Engineer: What surface of the target does the binder cover?

Analyst: A patch of strands, neighboring loops and part of a helix, mixing aromatic and charged side chains, on the WSC domain of Arthroderma benhamiae protein ARB_07870.

Engineer: The target sequence is GYNYTGCYSDSPSNRTLSGSFTYNEKMTVELCASFCNGTKYFGVEYFSECYCGANMFPGSTIQPESDCGFFFSANKTQHCGGSNRINIYTKL

The starting antibody Fv is VH: QVQLVQSGAEVKKPGASVKVSCKAFGYTSTNSAIHWVRQAPGQGLEWVGWIVMGRPRTKYAQKFQGRVTMTRDTSISTAYMELSRLRSDDTAVYYCAREILVEPGLSRFVWGQGTMVTVSS VL: DIQMTQSPSSVSASVGDRVTIACRASQDVLDFLNWYQQRPGKAPQLLIYAADNLDSGVPSRFSGSGSGTDFTLTINSLQPEDFATYYCQQEFTGELTFGGGTKLEIK

This is the structural model for those sequences.
């Protein structure tokens, strides 16, 4: 499985996770984990976005959890990052 | 109830570009994506890509990378697909489609009526 | 890339027959599988979403089943208006991948 790692900065020009990515109106933490299964990291952002990556961009920095207050469109009980903020999960 | 209305048919010469519009009516989310799908005469359905309406995030099928550009104008709830350097095998009906949540974990797609693009010399 | 394989590619059947159409995904797509009906000259119309949910207004003679990689669309009592091409489509990856279609001809 995956463990939650934290809320990190993100930007279009310097994506924290630059591997595969997708969008799905039904996105949740669990769906993103399934989509990214086999990569070290996944991240969720902006209501419905999912990013995968083998490495994190070194310039991305941990941020207060309050910055990652968006909820998934499909699950109002799960956070999915924020504006230029990504919730990161690490495979263990 | 969501309805997607597309621009009218187009006839183009090889090498030209075409821009198809897709306007959404009814209750819609600004965070969702518009997909584009095409169907050549007598053929199956082929995904072209998607654009998120709420921010300029796109993903294109590899076959179209470098020739397709998707844009949107949220003030009029309209998505656009522009395909450049047209070839005769780009002749197809181009559809837009949008995913709508029914409830948590369940969604359905709503489709536009289609736009015929004919590329002939 | 996910490939979606439909079988058969075409079928002829009589009014009242039970028809089944199969769809296989090259990888697990959970229940993120939709079925569409397309009449000649028309846009695809959603029949089934999330593998087994009938869309509003779809007759109960249509049903879907399956999960993971193997899915089936069933028409229990074929009607003349069911002449069309049927497509499966996955959305697990967020990209829309369609099967090759099944053309249903009514005798």
């Amino acid at each position: 499985g995956y463990n939650y790692t934290g809320c990190y900065s993100d930007s279009p020009s310097n994506r924290t996770l630059s591997g595969s990515f997708t969008y799905n109106e039904k996105m949740t933490v669990e769906l993103c984990a399934s989509f990214c299964n086999g990569t070290k990291y996944f991240g969720v952002e902006y209501f419905s976005e999912c990013y995968c990556g083998a490495n994190m961009f070194p310039g991305s920095t941990i941020q207060p959890e309050s910055d990652c207050g968006f909820f998934f469109s499909a699950n109002k009980t799960q956070h999915c990052g924020g504006s230029n903020r990504i919730n990161i999960y690490t495979k263990l | 109830q969501v309805q997607l209305v597309q621009s009218g048919a187009e006839v183009k010469k090889p090498g030209a570009s075409v821009k198809v519009s897709c306007k959404a009516f009814g209750y819609t989310s600004t965070n969702s994506a518009i997909h584009w799908v095409r169907q050549a005469p007598g053929q199956g359905l082929e995904w072209v890509g998607w654009i998120v309406m709420g921010r300029p995030r796109t993903k294109y099928a590899q076959k179209f990378q470098g020739r397709v550009t998707m844009t949107r104008d949220t003030s009029i709830s309209t998505a656009y697909m522009e395909l450049s350097r047209l070839r005769s095998d780009d002749t197809a009906v181009y559809y837009c489609a949008r995913e709508i949540l029914v409830e948590p974990g369940l969604s359905r797609f709503v489709w536009g009526q289609g736009t015929m693009v004919t590329v002939s010399s | 890339d996910i490939q979606m394989t439909q079988s058969p590619s075409s079928v002829s059947a009589s009014v009242g027959d039970r028809v089944t159409i199969a769809c296989r995904a090259s990888q697990d797509v959970l229940d993120f599988l939709n079925w569409y009906q397309q009449r000649p000259g028309k846009a695809p119309q959603l029949l089934i979403y999330a593998a087994d949910n009938l869309d509003s207004g779809v007759p109960s003679r249509f049903s879907g089943s399956g999960s993971g990689t193997d899915f089936t669309l069933t028409i229990n009592s074929l009607q003349p208006e069911d002449f069309a091409t049927y497509y499966c489509q996955q959305e697990f990856t967020g990209e829309l991948t369609f099967g090759g279609g099944t053309k249903l001809e009514i005798k």

Analyst: All structures and binding changes here come from prediction, not measurement. Numbering is sequential along each chain. Binder residues carry VH or VL, and unmarked residues are the target's. Initially, CDR-H2 lies against F21, Y23, E45 and E49, CDR-H3 meets E25 and K26, and CDR-L3 reaches T22, N24 and the helix.

Engineer: What happens with VH L101S and VL G94F?

Analyst: The pair is computed to be strongly unfavorable. In the parent, VH L101 in CDR-H3 rests on E25 and S73, while VL G94 in CDR-L3 grazes T22, Y23 and N24. The variant has no reliable pose, so lost packing and crowding by phenylalanine are only possible explanations.

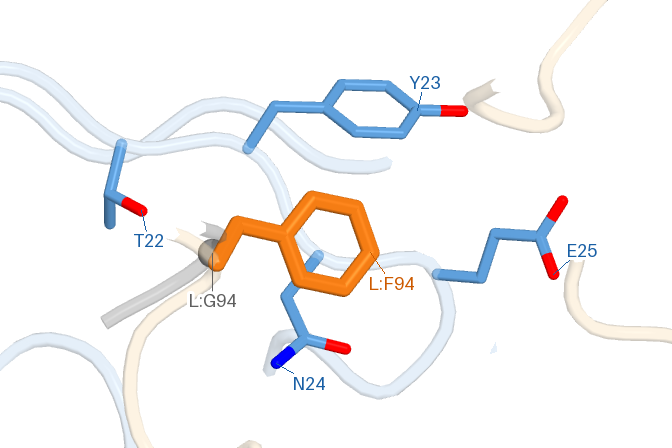
VL G94F near T22, Y23, N24 and E25, with the old side chain gray, the new one orange and target residues blue. Throughout, dashed lines are the polar contacts of just the one model drawn; the discussion ignores those that don't recur across predictions.

Engineer: And VH R55Y, VH G105F and VL F32L?

Analyst: Predicted binding is about the same, so the parent stays. In CDR-H2, VH Y55 replaces salt bridges to E45 and E49 with a hydrogen bond to E49, and VH R57 gains a bridge to E49, perhaps compensating. VH F105 in CDR-H3 finds no lasting partner, while VL L32 in CDR-L1 still touches K26 and L31.

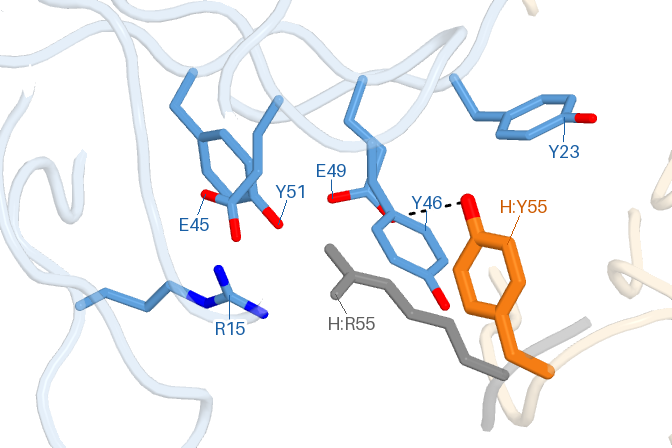
VH R55Y among R15, E45, Y46 and E49.

Engineer: What about VH E99D with VL F32L?

Analyst: This is computed to be roughly neutral and is not kept. The shorter acid in CDR-H3 still pairs with K26, but loses its hydrogen bond to the E25 backbone and sits near that residue's negative charge. VL L32 touches only L31. New bonds from VH A33 to E25 and VH R57 to E49 may offset the losses.

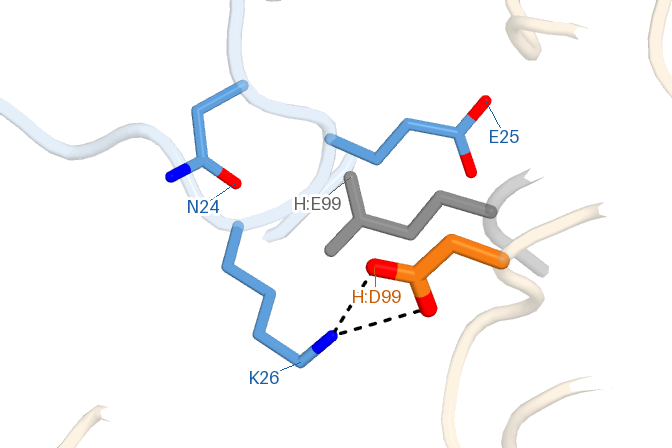
VH E99D beside N24, E25 and K26.

Engineer: How do VH A33V, VH L101F and VL G94W fare?

Analyst: By the model, the variant is far less likely to bind. All three add bulk: at VH A33 in CDR-H1 against Y23, at VH L101 against E25 and S73, and at VL G94 beside T22. Crowding is plausible, but no dependable pose emerges to show it.

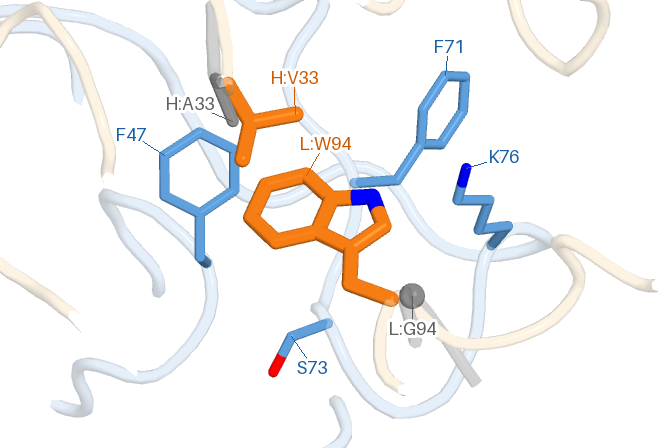
VL G94W and VH A33V, with the old binder laid onto the new pose, near F47, F71, S73 and K76.

Engineer: What of VH P104E with VL T93S?

Analyst: The pair is computed to be favorable and becomes the parent. VH P104 in CDR-H3 only brushes A74, and the glutamate has no stable contact. VL S93 keeps the backbone hydrogen bond to T22. VL F92 gains a backbone bond to N24 while VH E99 loses its bond to E25, so the contacts do not clearly explain the gain.

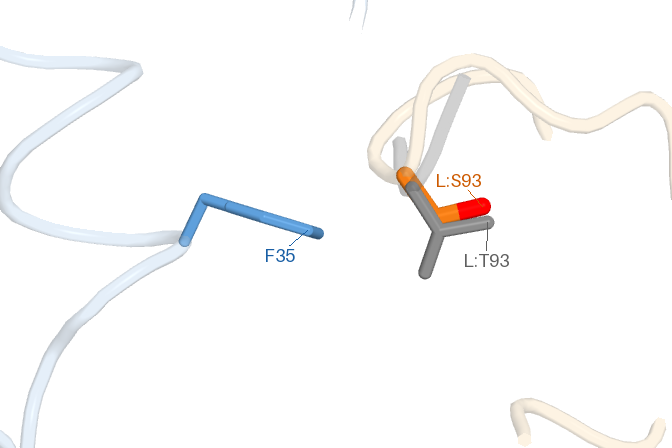
VL T93S beside F35.

Engineer: And VH L101N with VL E91T?

Analyst: Binding becomes much less likely, by the model. VH N101 gives up leucine's packing on E25 and S73. In CDR-L3, VL T91 keeps the backbone bond to N24 but loses the salt bridge to K26. Either loss could matter, though both variants with a small polar replacement for VH L101 fare badly.

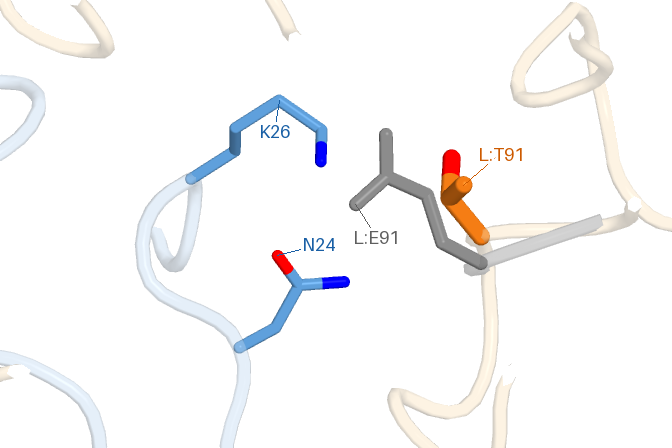
VL E91T beside N24 and K26.

Engineer: What do VH E99N and VL S93T do?

Analyst: They leave predicted binding essentially level, and the parent stands. VH N99 lies against E25 as glutamate does, and the restored VL T93 keeps the backbone bond to T22. This suggests that the charge of VH E99 is dispensable.

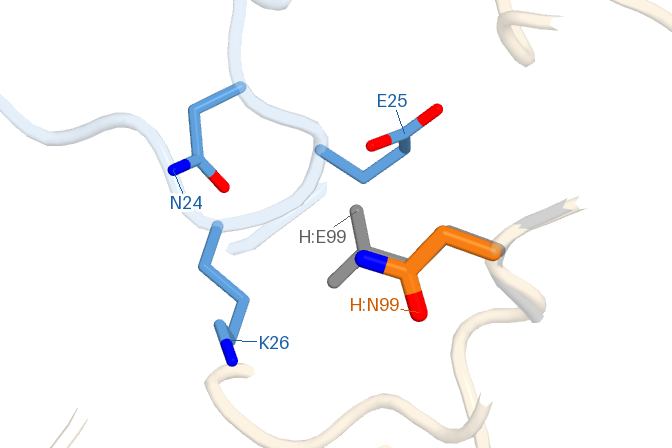
VH E99N near N24, E25 and K26.

Engineer: How about VH R57G and VH S107G?

Analyst: These mutations are computed to be unfavorable. Glycine removes the packing of VH R57 on F21 and Y51, along with its hydrogen bond to Y51. In CDR-H3, VH G107 scarcely reaches K26, which serine rests against. Both leave less side chain against the target, a likely cost.

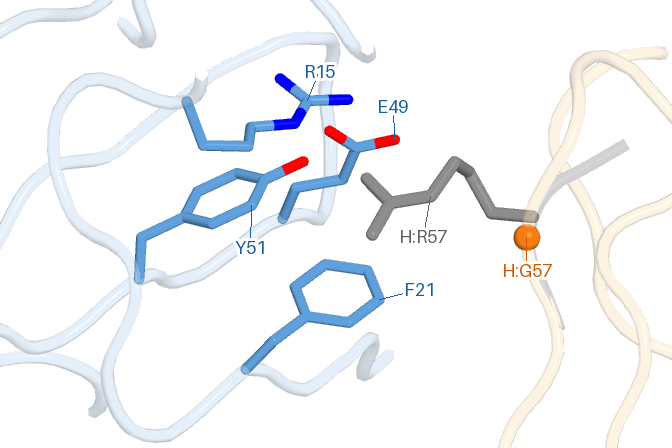
VH R57G near R15, F21, E49 and Y51.

Engineer: And VH R55I with VH S107W?

Analyst: The model makes this variant far less likely to bind. VH I55 still touches Y46 but cannot pair with E45 or E49. VH W107 spreads over E25, K26 and S73, while VH L101 loses contact with E25. Leaving the acids without this polar partner may be costly, though the tryptophan could contribute.

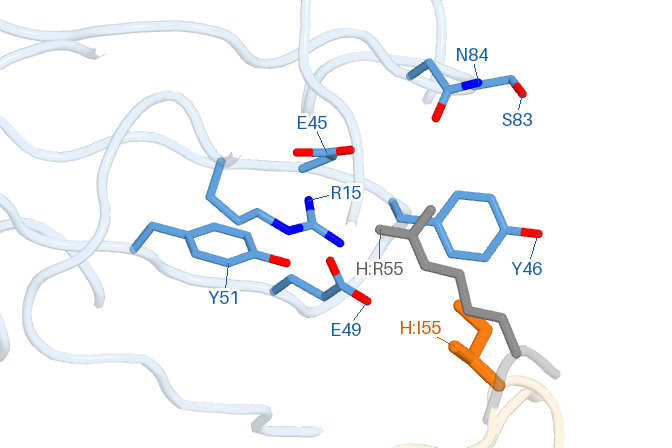
VH R55I among R15, E45, Y46 and E49.

Engineer: What comes of VH S32Y, VH V52T and VL E91D?

Analyst: The variant is more likely to bind, by the model, and is the new parent. VH Y32 in CDR-H1 still only skims Y23 and E25, VH T52 in CDR-H2 stays against Y23, and VL D91 preserves the bonds to N24 and K26. The benefit may be indirect, since VH E99 regains its bond to the E25 backbone and VH L101 reaches K26. No single mutation can be credited.

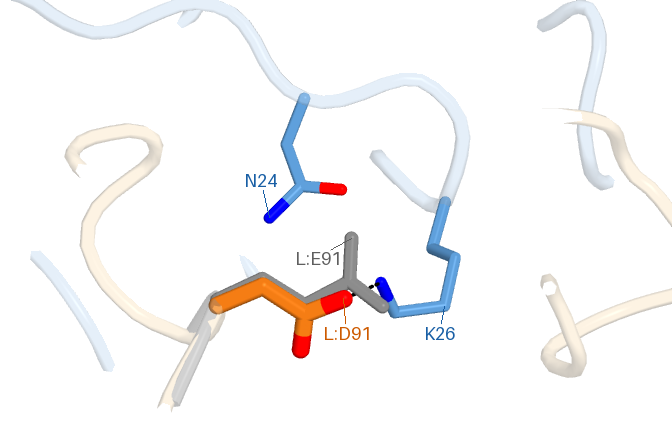
VL E91D beside N24 and K26.

Engineer: What about VH N31R and VH E99Y?

Analyst: The computed effect is neutral, and neither is kept. In CDR-H1, VH R31 turns a glancing contact into packing on F47, but brings its positive charge near K76. VH Y99 stays against E25 while losing the hydrogen bond there and the salt bridge to K26, so those bonds appear expendable.

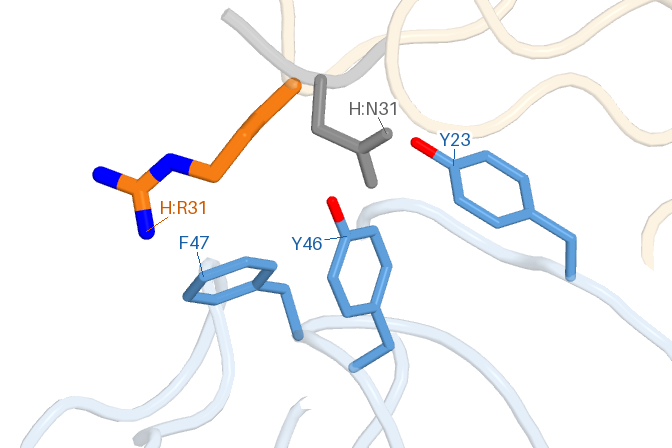
VH N31R near Y23, Y46 and F47.

Engineer: And VH N31R with VH E104P?

Analyst: It is about as likely to bind as the parent, by the model, so the parent remains. VH R31 again meets F47 close to K76, and the restored proline trades packing on N75 for a light touch on A74. VH E104 therefore seems unlikely to explain the earlier gain alone.

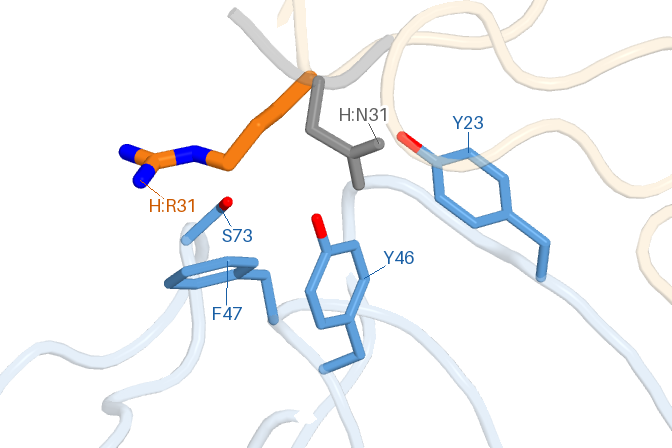
VH N31R near Y23, Y46, F47 and S73.

Engineer: How do VH E104Q and VL G94S turn out?

Analyst: They are computed to be unfavorable. VH Q104 keeps the contact with N75. VL S94 gains hydrogen bonds to T22 and leans on Y23, but VL S93 loses its bond to T22 and VH K59 its bond to the F21 backbone. Even a small side chain here may disturb how neighbors meet the strand.

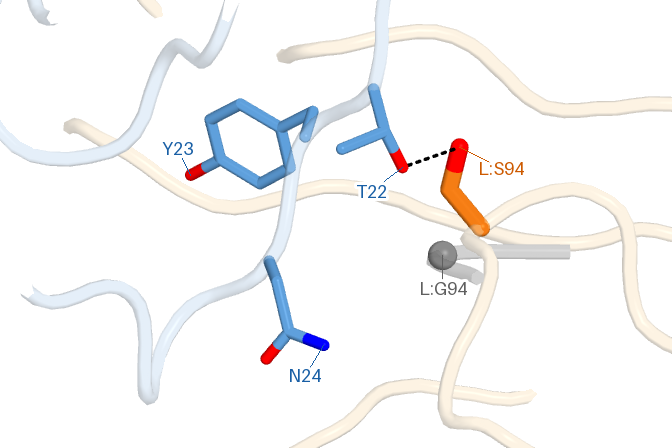
VL G94S beside T22, Y23 and N24.

Engineer: What of VH Y32F, VH R55I and VH E99Q?

Analyst: This combination is computed to be highly unfavorable. VH F32 remains peripheral, and VH Q99 exchanges the K26 bridge for a hydrogen bond to N24. VH I55 again forfeits the bridges to E45 and E49, while VH R57 loses its bonds to E49 and Y51. The isoleucine is a recurring suspect, though never isolated.

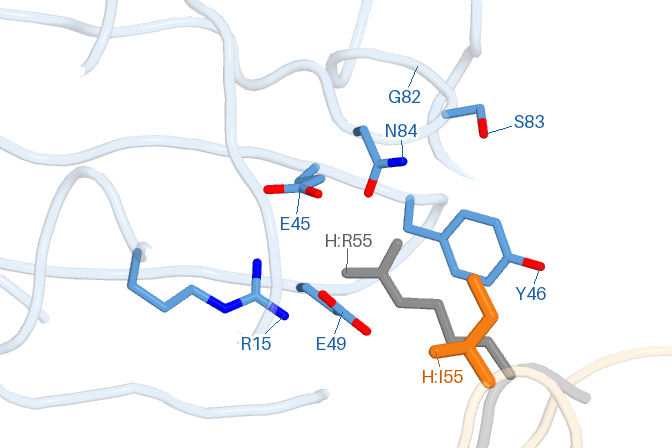
VH R55I near E45, Y46, E49 and N84.

Engineer: And VH T52H with VH E99K?

Analyst: Binding is far less likely, by the model. With no trustworthy pose, the new contacts are unknown. Histidine may be too large where VH T52 meets Y23, and lysine puts a positive charge where VH E99 pairs with K26.

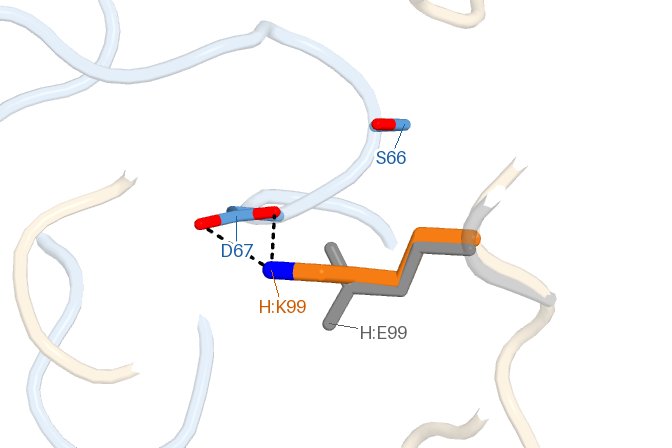
VH E99K, with the old binder laid onto the new pose, near S66 and D67.

Engineer: What happens with VH A33V, VH R55K and VL G94N?

Analyst: The computed result is strongly unfavorable. The binder cannot be placed with confidence. VH K55 retains the charge that suits E45 and E49, though not arginine's shape. The other mutations enlarge small residues beside Y23, which again suggests crowding.

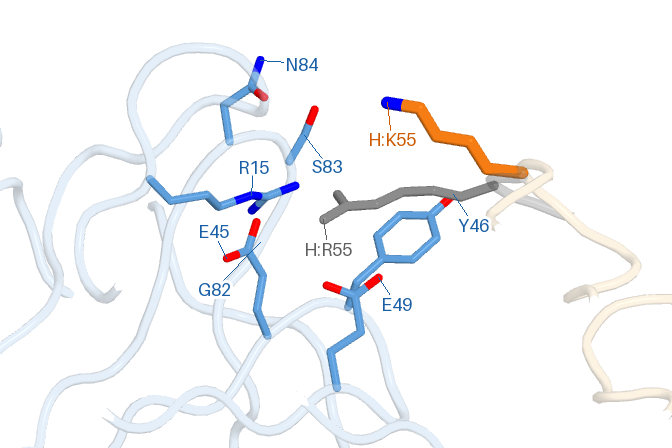
VH R55K near R15, E45, Y46 and E49.

Engineer: How about VH W50M and VL D91I?

Analyst: The variant is slightly more likely to bind, by the model, and becomes the parent. VH M50 in CDR-H2 keeps contact with Y23 but leaves F21. VL I91 holds the backbone bond to N24, while both it and VH E99 go without the parent's bridges to K26. VH A33 gains a backbone bond to E25. The contacts hardly explain the small gain, but K26 apparently needs no salt bridge.

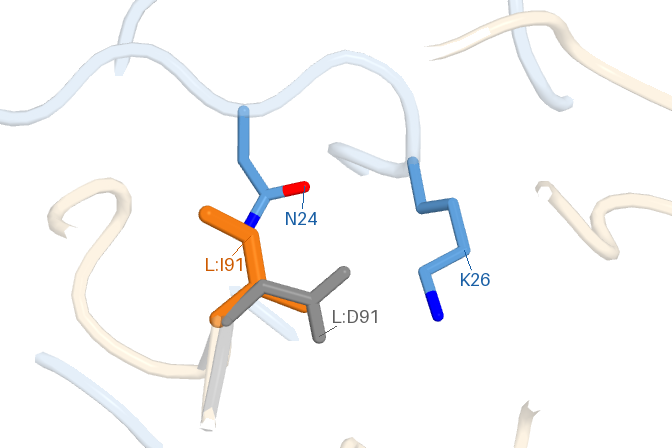
VL D91I beside N24 and K26.

Engineer: And VH R57L, VH E99L and VL I91D?

Analyst: Together they are computed to be unfavorable. VH L57 touches F21 and E49 but cannot form arginine's salt bridge to E49 or hydrogen bond to Y51. VH L99 rests on E25 and K26, and VL D91 restores its bridge to K26. The lost arginine bonds may outweigh that bridge, although VL F92 also loses its bond to N24.

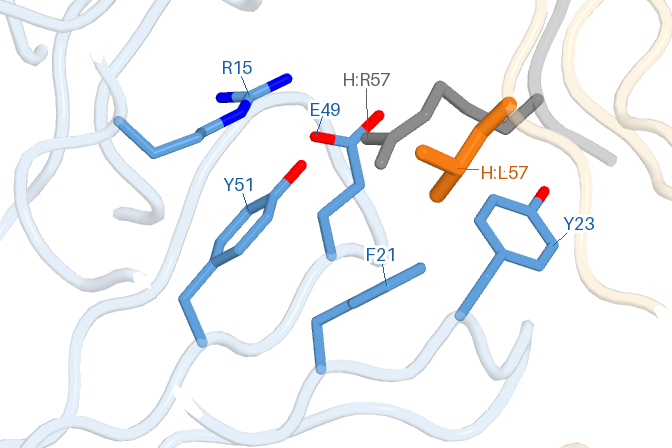
VH R57L near R15, F21, E49 and Y51.

Engineer: Which design comes out best overall?

Analyst: The one carrying VH S32Y, VH W50M, VH V52T, VH P104E, VL E91I and VL T93S. By the model, it is far more likely to bind than the start, and its interface is predicted with confidence. Its sequence is VH: QVQLVQSGAEVKKPGASVKVSCKAFGYTSTNYAIHWVRQAPGQGLEWVGMITMGRPRTKYAQKFQGRVTMTRDTSISTAYMELSRLRSDDTAVYYCAREILVEEGLSRFVWGQGTMVTVSS VL: DIQMTQSPSSVSASVGDRVTIACRASQDVLDFLNWYQQRPGKAPQLLIYAADNLDSGVPSRFSGSGSGTDFTLTINSLQPEDFATYYCQQIFSGELTFGGGTKLEIK

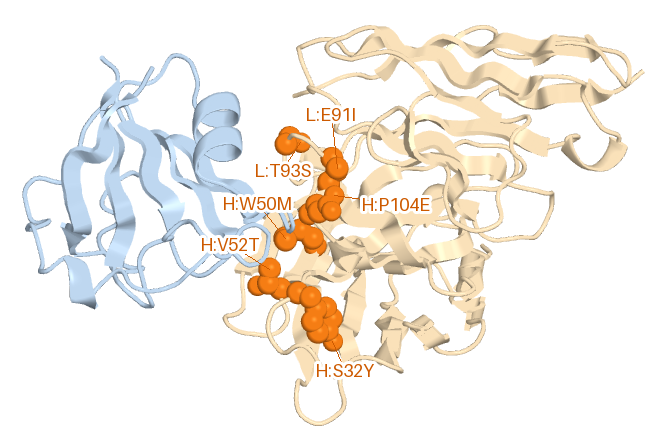
The final complex, with the target pale blue, the binder pale orange and side chains that differ from the start as orange spheres.

Engineer: What does this target want from a binder?

Analyst: Since the mutations come in groups, each preference is an inference. The predictions favor long polar side chains facing the acidic patch: VH R55 for E45 and E49, where tyrosine also seems tolerated, and VH R57 for E49, Y51 and F21. They favor VH A33, VH M50 and VH T52 fitted around Y23, with nonpolar packing from VH L101 on E25, S73 and A74, and from VL F32 and VL F92 on the helix. The CDR-L3 backbone supplies hydrogen bonds to T22 and N24, with VL G94 best left as glycine.

Salt bridges to K26 appear optional, and VH E99 accepts several replacements. The predictions argue against any side chain at VL G94, more bulk at VH A33 or VH T52, small polar replacements for VH L101, lysine at VH E99, and stripping the polar groups from VH R55 or VH R57.